Side-chain edits in a nanobody against a putative phytoene synthase

The target is a putative phytoene synthase from Babesia ovis, possibly a single domain of it.

Target sequence: MRIIGISSDEQIALGYVTNRSKYLLERLKAVEAMFNENVHRGIHELALTFKTMIYSILSCYKLVFGSVDANLRCHMRKTVFQFLAILKQSIETAPKSQLLPKHLAEIKQEMQEISHSFETFGLSFAPLLQEVFAT

Starting nanobody, numbered sequentially along the chain: QVQLVEYGGGSVQAGGYLRLSCVASGSTSSIYWMGWYRQAPGKERELVASIDSGGETDYADSVKGRFTISRDNAKNTVYLQMNSLKPEDTAVYYCAADIISLTGETYWGQGTQVTVSS

Computed backbone of the complex, before any changes:
Amino acid sequence: MRIIGISSDEQIALGYVTNRSKYLLERLKAVEAMFNENVHRGIHELALTFKTMIYSILSCYKLVFGSVDANLRCHMRKTVFQFLAILKQSIETAPKSQLLPKHLAEIKQEMQEISHSFETFGLSFAPLLQEVFAT
Amino acid sequence: QVQLVEYGGGSVQAGGYLRLSCVASGSTSSIYWMGWYRQAPGKERELVASIDSGGETDYADSVKGRFTISRDNAKNTVYLQMNSLKPEDTAVYYCAADIISLTGETYWGQGTQVTVSS
């Protein structure tokens, strides 16, 4: 019998991140589904949910395992990309009356601040924001 | 739709060097991360090196100091310079690209063989 070599810490860590990322995505979709007449407020709540959960995942991982390696960072980056896709879709589908240029400027600033707060984990995404706001 | 094509694989002796390239085509404006993976016979595919649109790089511990990833945004091409090659670097090397997408889909090349003989 050959048991696949257990890098049990790596497999546990990957499972943790995968499960938390799936939960994050479900939460983001739930927040998006609750958008009503105030898309700007809804996008702010979406961004806050994203920031809080990603930071929690990375901070807990770093406490348990000491660092975030390249494989794990790559995995988290895919979750960041999925968030950015949700954000882009929310901006593109919003009625113009609900998402004025001043609202877009505020959202962009908030995303830049969130991106900056991720720098300690190597997960800054500020360069990607041009794709999100290129409407 | 993104297509990736790898070039530069081959056979070298231990201590040698190779340079791989990966050319992206199609809807390349949406690509914000590219990387190299490798898969040796009987082993799982593993990340070797990556580079994002801002130029930030990342490396597997097994290749740090020996491999360098770089890219040319104008040509939508990433490169992997592989120095001080060892027999354990023998694998099929795959180029990968991630886009901003709801599904988190990764695009893959068909792979290029690198063989390092002792």

All structures and binding outcomes here are computed predictions, and none has been checked by experiment.

1. The first mutant carries E56V in the binder's CDR2, where Glu56 has no lasting contact with the target. Predicted affinity is essentially unchanged, and the starting design remains the reference. Val56 finds no partner either, which probably explains why removing the charge matters little.

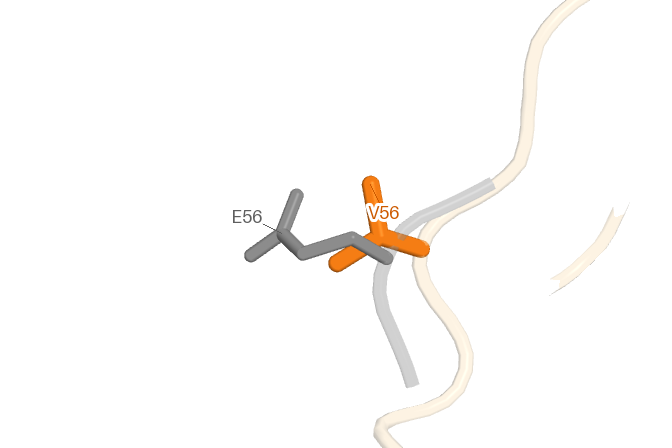
E56V is shown with the old side chain gray and the new one orange; target residues, blue in other close-ups, are too distant to be drawn. Only one of the repeated predictions is pictured each time, with dashes for its possible hydrogen bonds; the text goes by what most predictions agree on, which may be fewer bonds.

2. D58F/Y59H/I100W/G104Q alters CDR2 and CDR3. Binder Asp58 lies against target Ala70 and forms a salt bridge with Arg73, while Ile100 rests on target Leu84, Ala85 and Glu131. Binder Tyr59 grazes Ala70, and Gly104 grazes target Lys78 and Gln82. The mutant is predicted to bind far worse. It cannot be placed reliably on the target; a lost salt bridge or crowding by tryptophan could contribute, but neither is isolated.

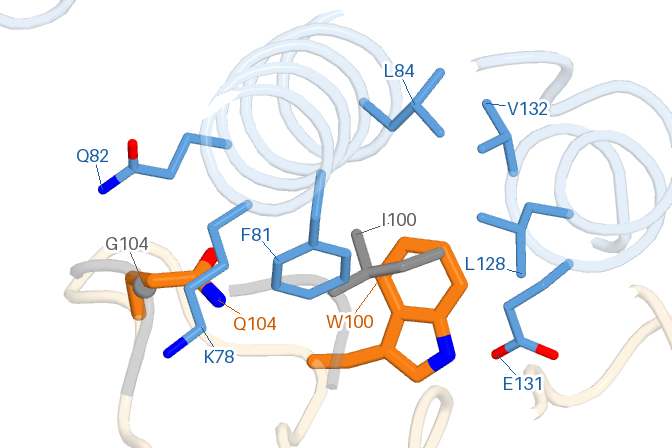
I100W/G104Q is shown with target residues including Lys78, Phe81, Leu84 and Glu131.

3. S29Y enlarges a CDR1 serine that only brushes target Glu131. The mutant scores level with the reference and is not kept. Tyr29 makes no persistent contact, so its ring seems to add nothing, and binder Ile100 loses its contact with Glu131 at no evident cost.

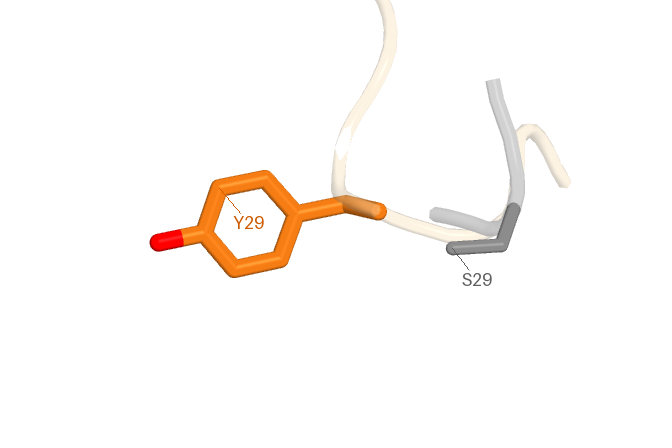
S29Y is shown with the old binder laid onto the new pose and no target residue near enough to draw.

4. E56F puts an aromatic ring in place of the unengaged Glu56 of CDR2. The edit is predicted to strengthen binding, and this mutant becomes the reference. Phe56 lies against target Arg73 and Gly122, and binder Ile100 gains contact with target Leu128. A flat ring can cover an arginine side chain and the exposed backbone of a glycine, and it plausibly reaches a surface that the shorter valine cannot.

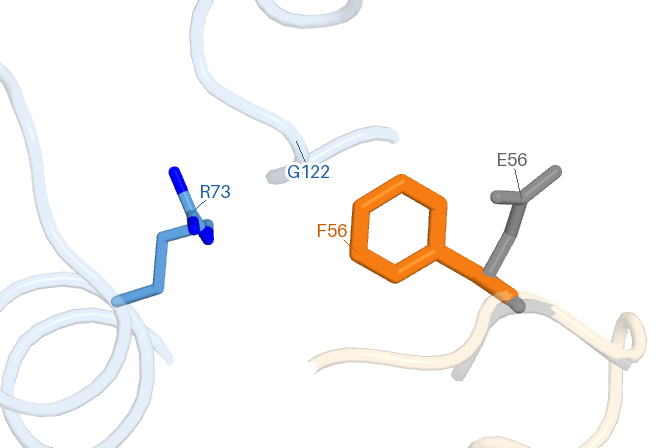
E56F is shown beside target Arg73 and Gly122.

5. W33D/G54N/Y59N/E105D spans all three binding loops. Trp33 of CDR1 contacts target Cys74, Arg77 and Phe81. In CDR2, Gly54 and Tyr59 skim target Pro127 and Ala70 respectively, while Glu105 of CDR3 has no stable partner. Predicted affinity is higher, and all four edits pass into the reference. Asp33 forms a salt bridge with Arg77 while still touching Phe81, Asn54 settles against Pro127, and binder Asp52 now meets Arg77. Asn59 and Asp105 gain nothing. Charge pairing at Arg77 and a closer fit at Pro127 are likely contributors, though no single edit can be credited.

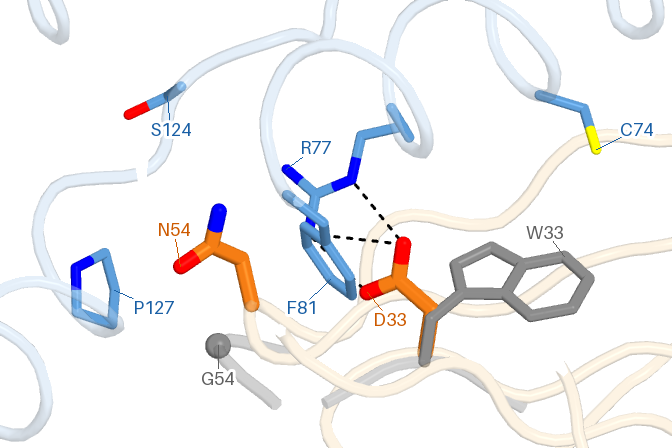
W33D/G54N is shown with target Cys74, Arg77, Phe81, Ser124 and Pro127.

6. S53R replaces a CDR2 serine in light contact with target Arg77, Pro127 and Leu128. The mutant is expected to be a weaker binder. Arg53 holds no lasting contact, and binder Asp52 parts from Arg77. A long, positive side chain may be unwelcome so near the target's own arginine.

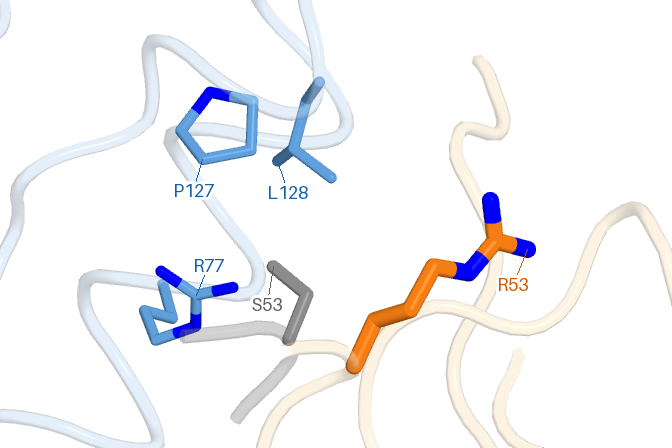
S53R is shown with target Arg77, Pro127 and Leu128.

7. I99G removes a CDR3 side chain at a position that just reaches target Phe81. Predicted binding is about the same, so the reference stands. Gly99 still grazes Phe81, suggesting that the isoleucine contributes little. Binder Asp52 and Ile100 lose touch with Arg77 and Phe81 respectively, apparently without penalty.

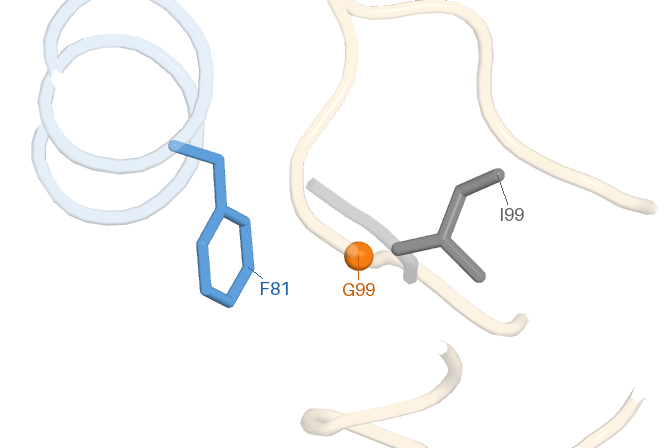
I99G is shown next to target Phe81.

8. S101N changes a CDR3 serine that lightly touches target Phe81, Gln82 and Ala85. Predicted affinity is much lower. Asn101 keeps the same faint contacts, and the one loss, between binder Asp52 and target Arg77, is tolerated in mutant 7. The contacts therefore do not explain the drop, although room for a larger residue may be limited.

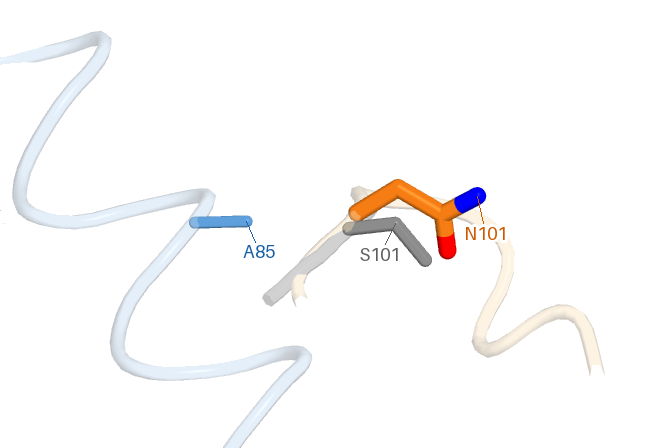
S101N is shown next to target Ala85.

9. D33E adds one methylene to the CDR1 aspartate that pairs with target Arg77 and touches Phe81. The mutant scores far below the reference. Glu33 retains both partners, and binder Asp58 gains a salt bridge to Arg77. However, binder Thr106 loses its hydrogen bond to target Lys78, alongside the two losses seen in mutant 7. The longer acid may keep its charge pair only by shifting the rest of the interface.

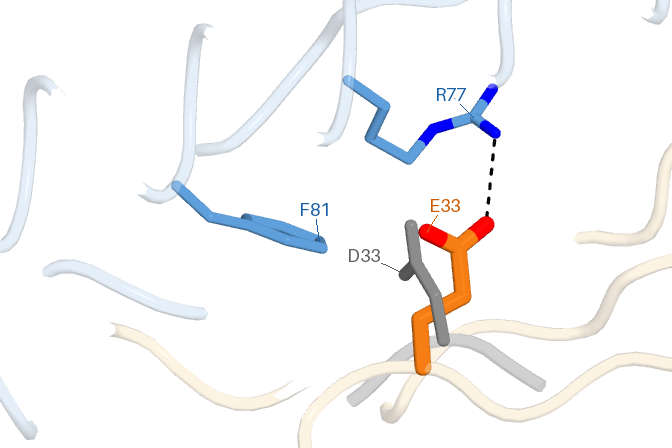
D33E is shown with target Arg77 and Phe81.

10. D52E makes the same extension in CDR2, where Asp52 rests against target Arg77. Predicted affinity hardly moves, and the edit is not carried forward. Glu52 forms salt bridges with both Arg73 and Arg77 of the target. The cost of desolvating and ordering a longer charged side chain may cancel their benefit.

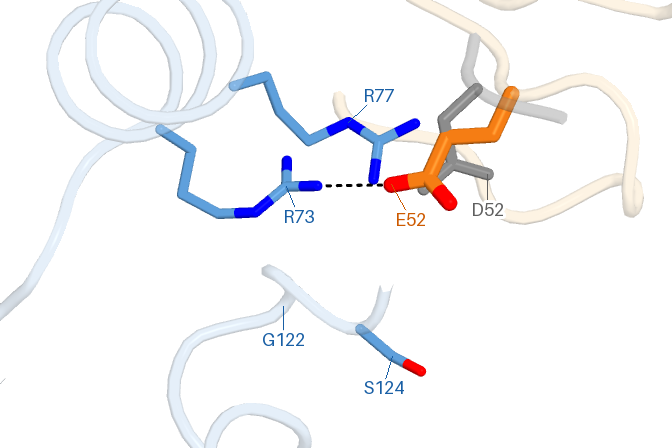
D52E is shown with target Arg73, Arg77, Gly122 and Ser124.

11. S101L places a hydrophobic residue in CDR3, where Ser101 skirts target Phe81, Gln82 and Ala85. The edit is predicted to weaken binding greatly. No dependable bound arrangement emerges. Since polar asparagine and nonpolar leucine both fare badly, size is a likelier cause than polarity, though the serine hydroxyl could also help shape the loop.

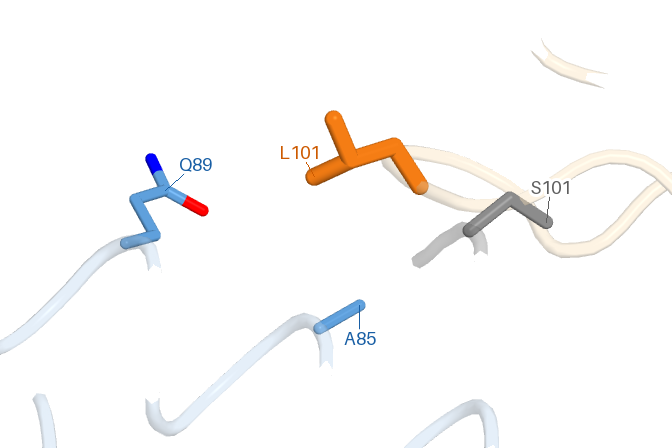
S101L is shown with target Ala85 and Gln89.

12. T106V swaps a hydroxyl for a methyl at the CDR3 threonine that hydrogen-bonds to target Lys78. The mutant is expected to be a much weaker binder. Val106 makes only glancing contact with the lysine. Because valine nearly matches threonine in shape, the missing hydrogen bond is the probable cause.

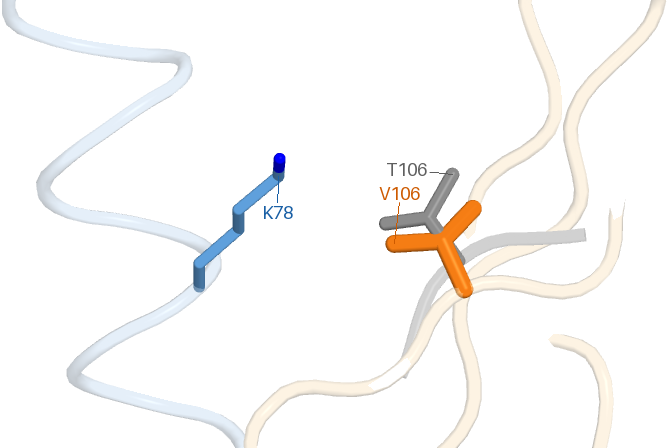
T106V is shown beside target Lys78.

13. N54Y/F56L/D58N/D98Y changes residues in two loops. In CDR2, Asn54 contacts target Pro127, Phe56 covers Arg73 and Gly122, and Asp58 touches Ala70 and pairs with Arg73. In CDR3, Asp98 lies against target Lys78 and Phe81. Predicted affinity is far lower. The modelled complex is too uncertain to give contacts. Removing two acids near positive target residues may hurt, as may the bulky tyrosines or the loss of the Phe56 ring, but the effects cannot be separated.

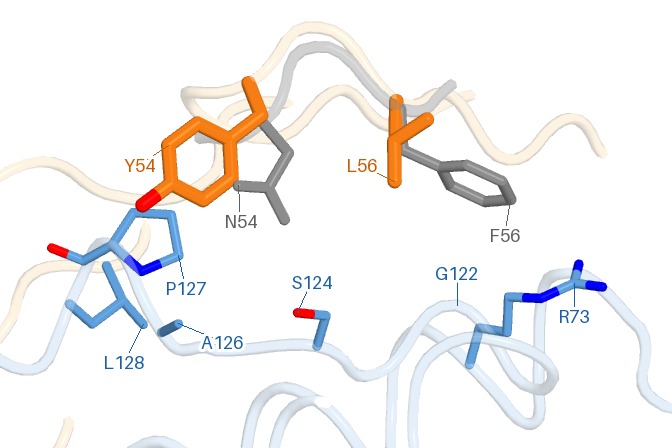
N54Y/F56L is shown laid onto the earlier design's pose, with target residues including Arg73, Gly122, Ser124 and Pro127.

14. I99R introduces a positive charge in CDR3, where Ile99 grazes target Phe81. The mutant is predicted to bind better and becomes the reference. Arg99 itself still only brushes Phe81, but binder Asp52 gains a salt bridge with target Arg73. The benefit may be indirect, since the contacts at position 99 do not account for it.

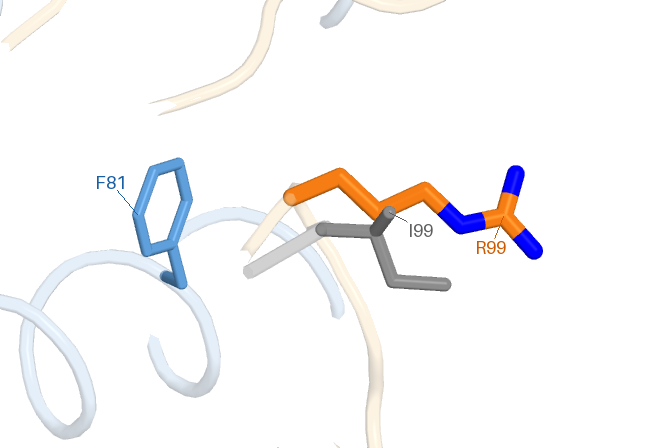
I99R is shown next to target Phe81.

15. T106Y exchanges the CDR3 hydrogen-bond partner of target Lys78 for a residue with its hydroxyl on a ring. The mutant scores far below the reference. Its placement on the target is unreliable. Tyrosine presumably holds the hydroxyl too far out, so that, like valine, it cannot stand in for threonine.

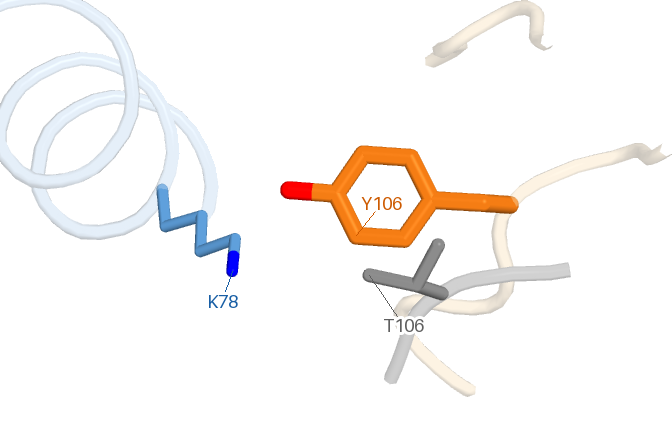
T106Y is shown beside target Lys78.

The best design overall is mutant 14, which carries W33D/G54N/E56F/Y59N/I99R/E105D. It is predicted to bind far better than the starting nanobody, and its interface is modelled with moderate confidence.

Final sequence: QVQLVEYGGGSVQAGGYLRLSCVASGSTSSIYDMGWYRQAPGKERELVASIDSNGFTDNADSVKGRFTISRDNAKNTVYLQMNSLKPEDTAVYYCAADRISLTGDTYWGQGTQVTVSS

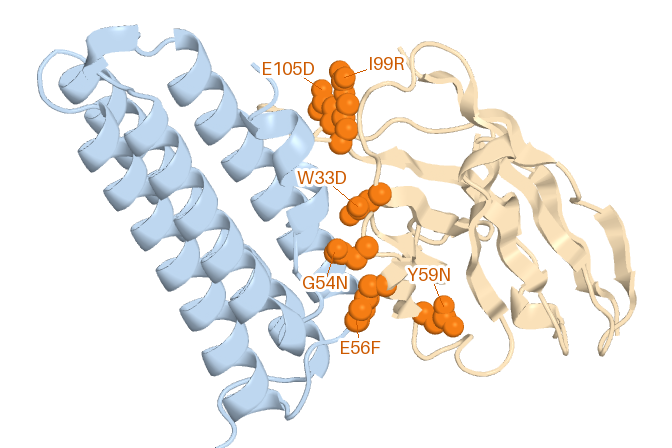
The final complex is shown with the target pale blue, the binder pale orange and the side chains that differ from the start as orange spheres.

The predictions favor a binder that meets the target's positive helical face with short acids: Asp33 at Arg77, Asp52 and Asp58 at Arg73, and Asp98 against Lys78 and Phe81. They also favor an aromatic ring at binder position 56, over Arg73, and threonine at 106 to hydrogen-bond with Lys78. Binder Asn54 contacts Pro127 and hydrogen-bonds to the backbone of target Ser124, while arginine is preferred at 99 for unclear reasons.

Aliphatic binder residues complete the modelled interface, although none is tested alone. Framework Leu47 sits on target Ala70, Asn71 and Cys74, and Ile100 on Leu84, Ala85 and Glu131. Binder Leu102 rests on target Ala85 and Ile86 and makes a backbone hydrogen bond to Gln82.

In the binder, the predictions disfavor enlarging Ser101, replacing Thr106, placing arginine at 53 and making combined edits that remove Asp58. Matching charge is not sufficient, because length also counts: glutamate is tolerated at 52 but is predicted to weaken binding sharply at 33.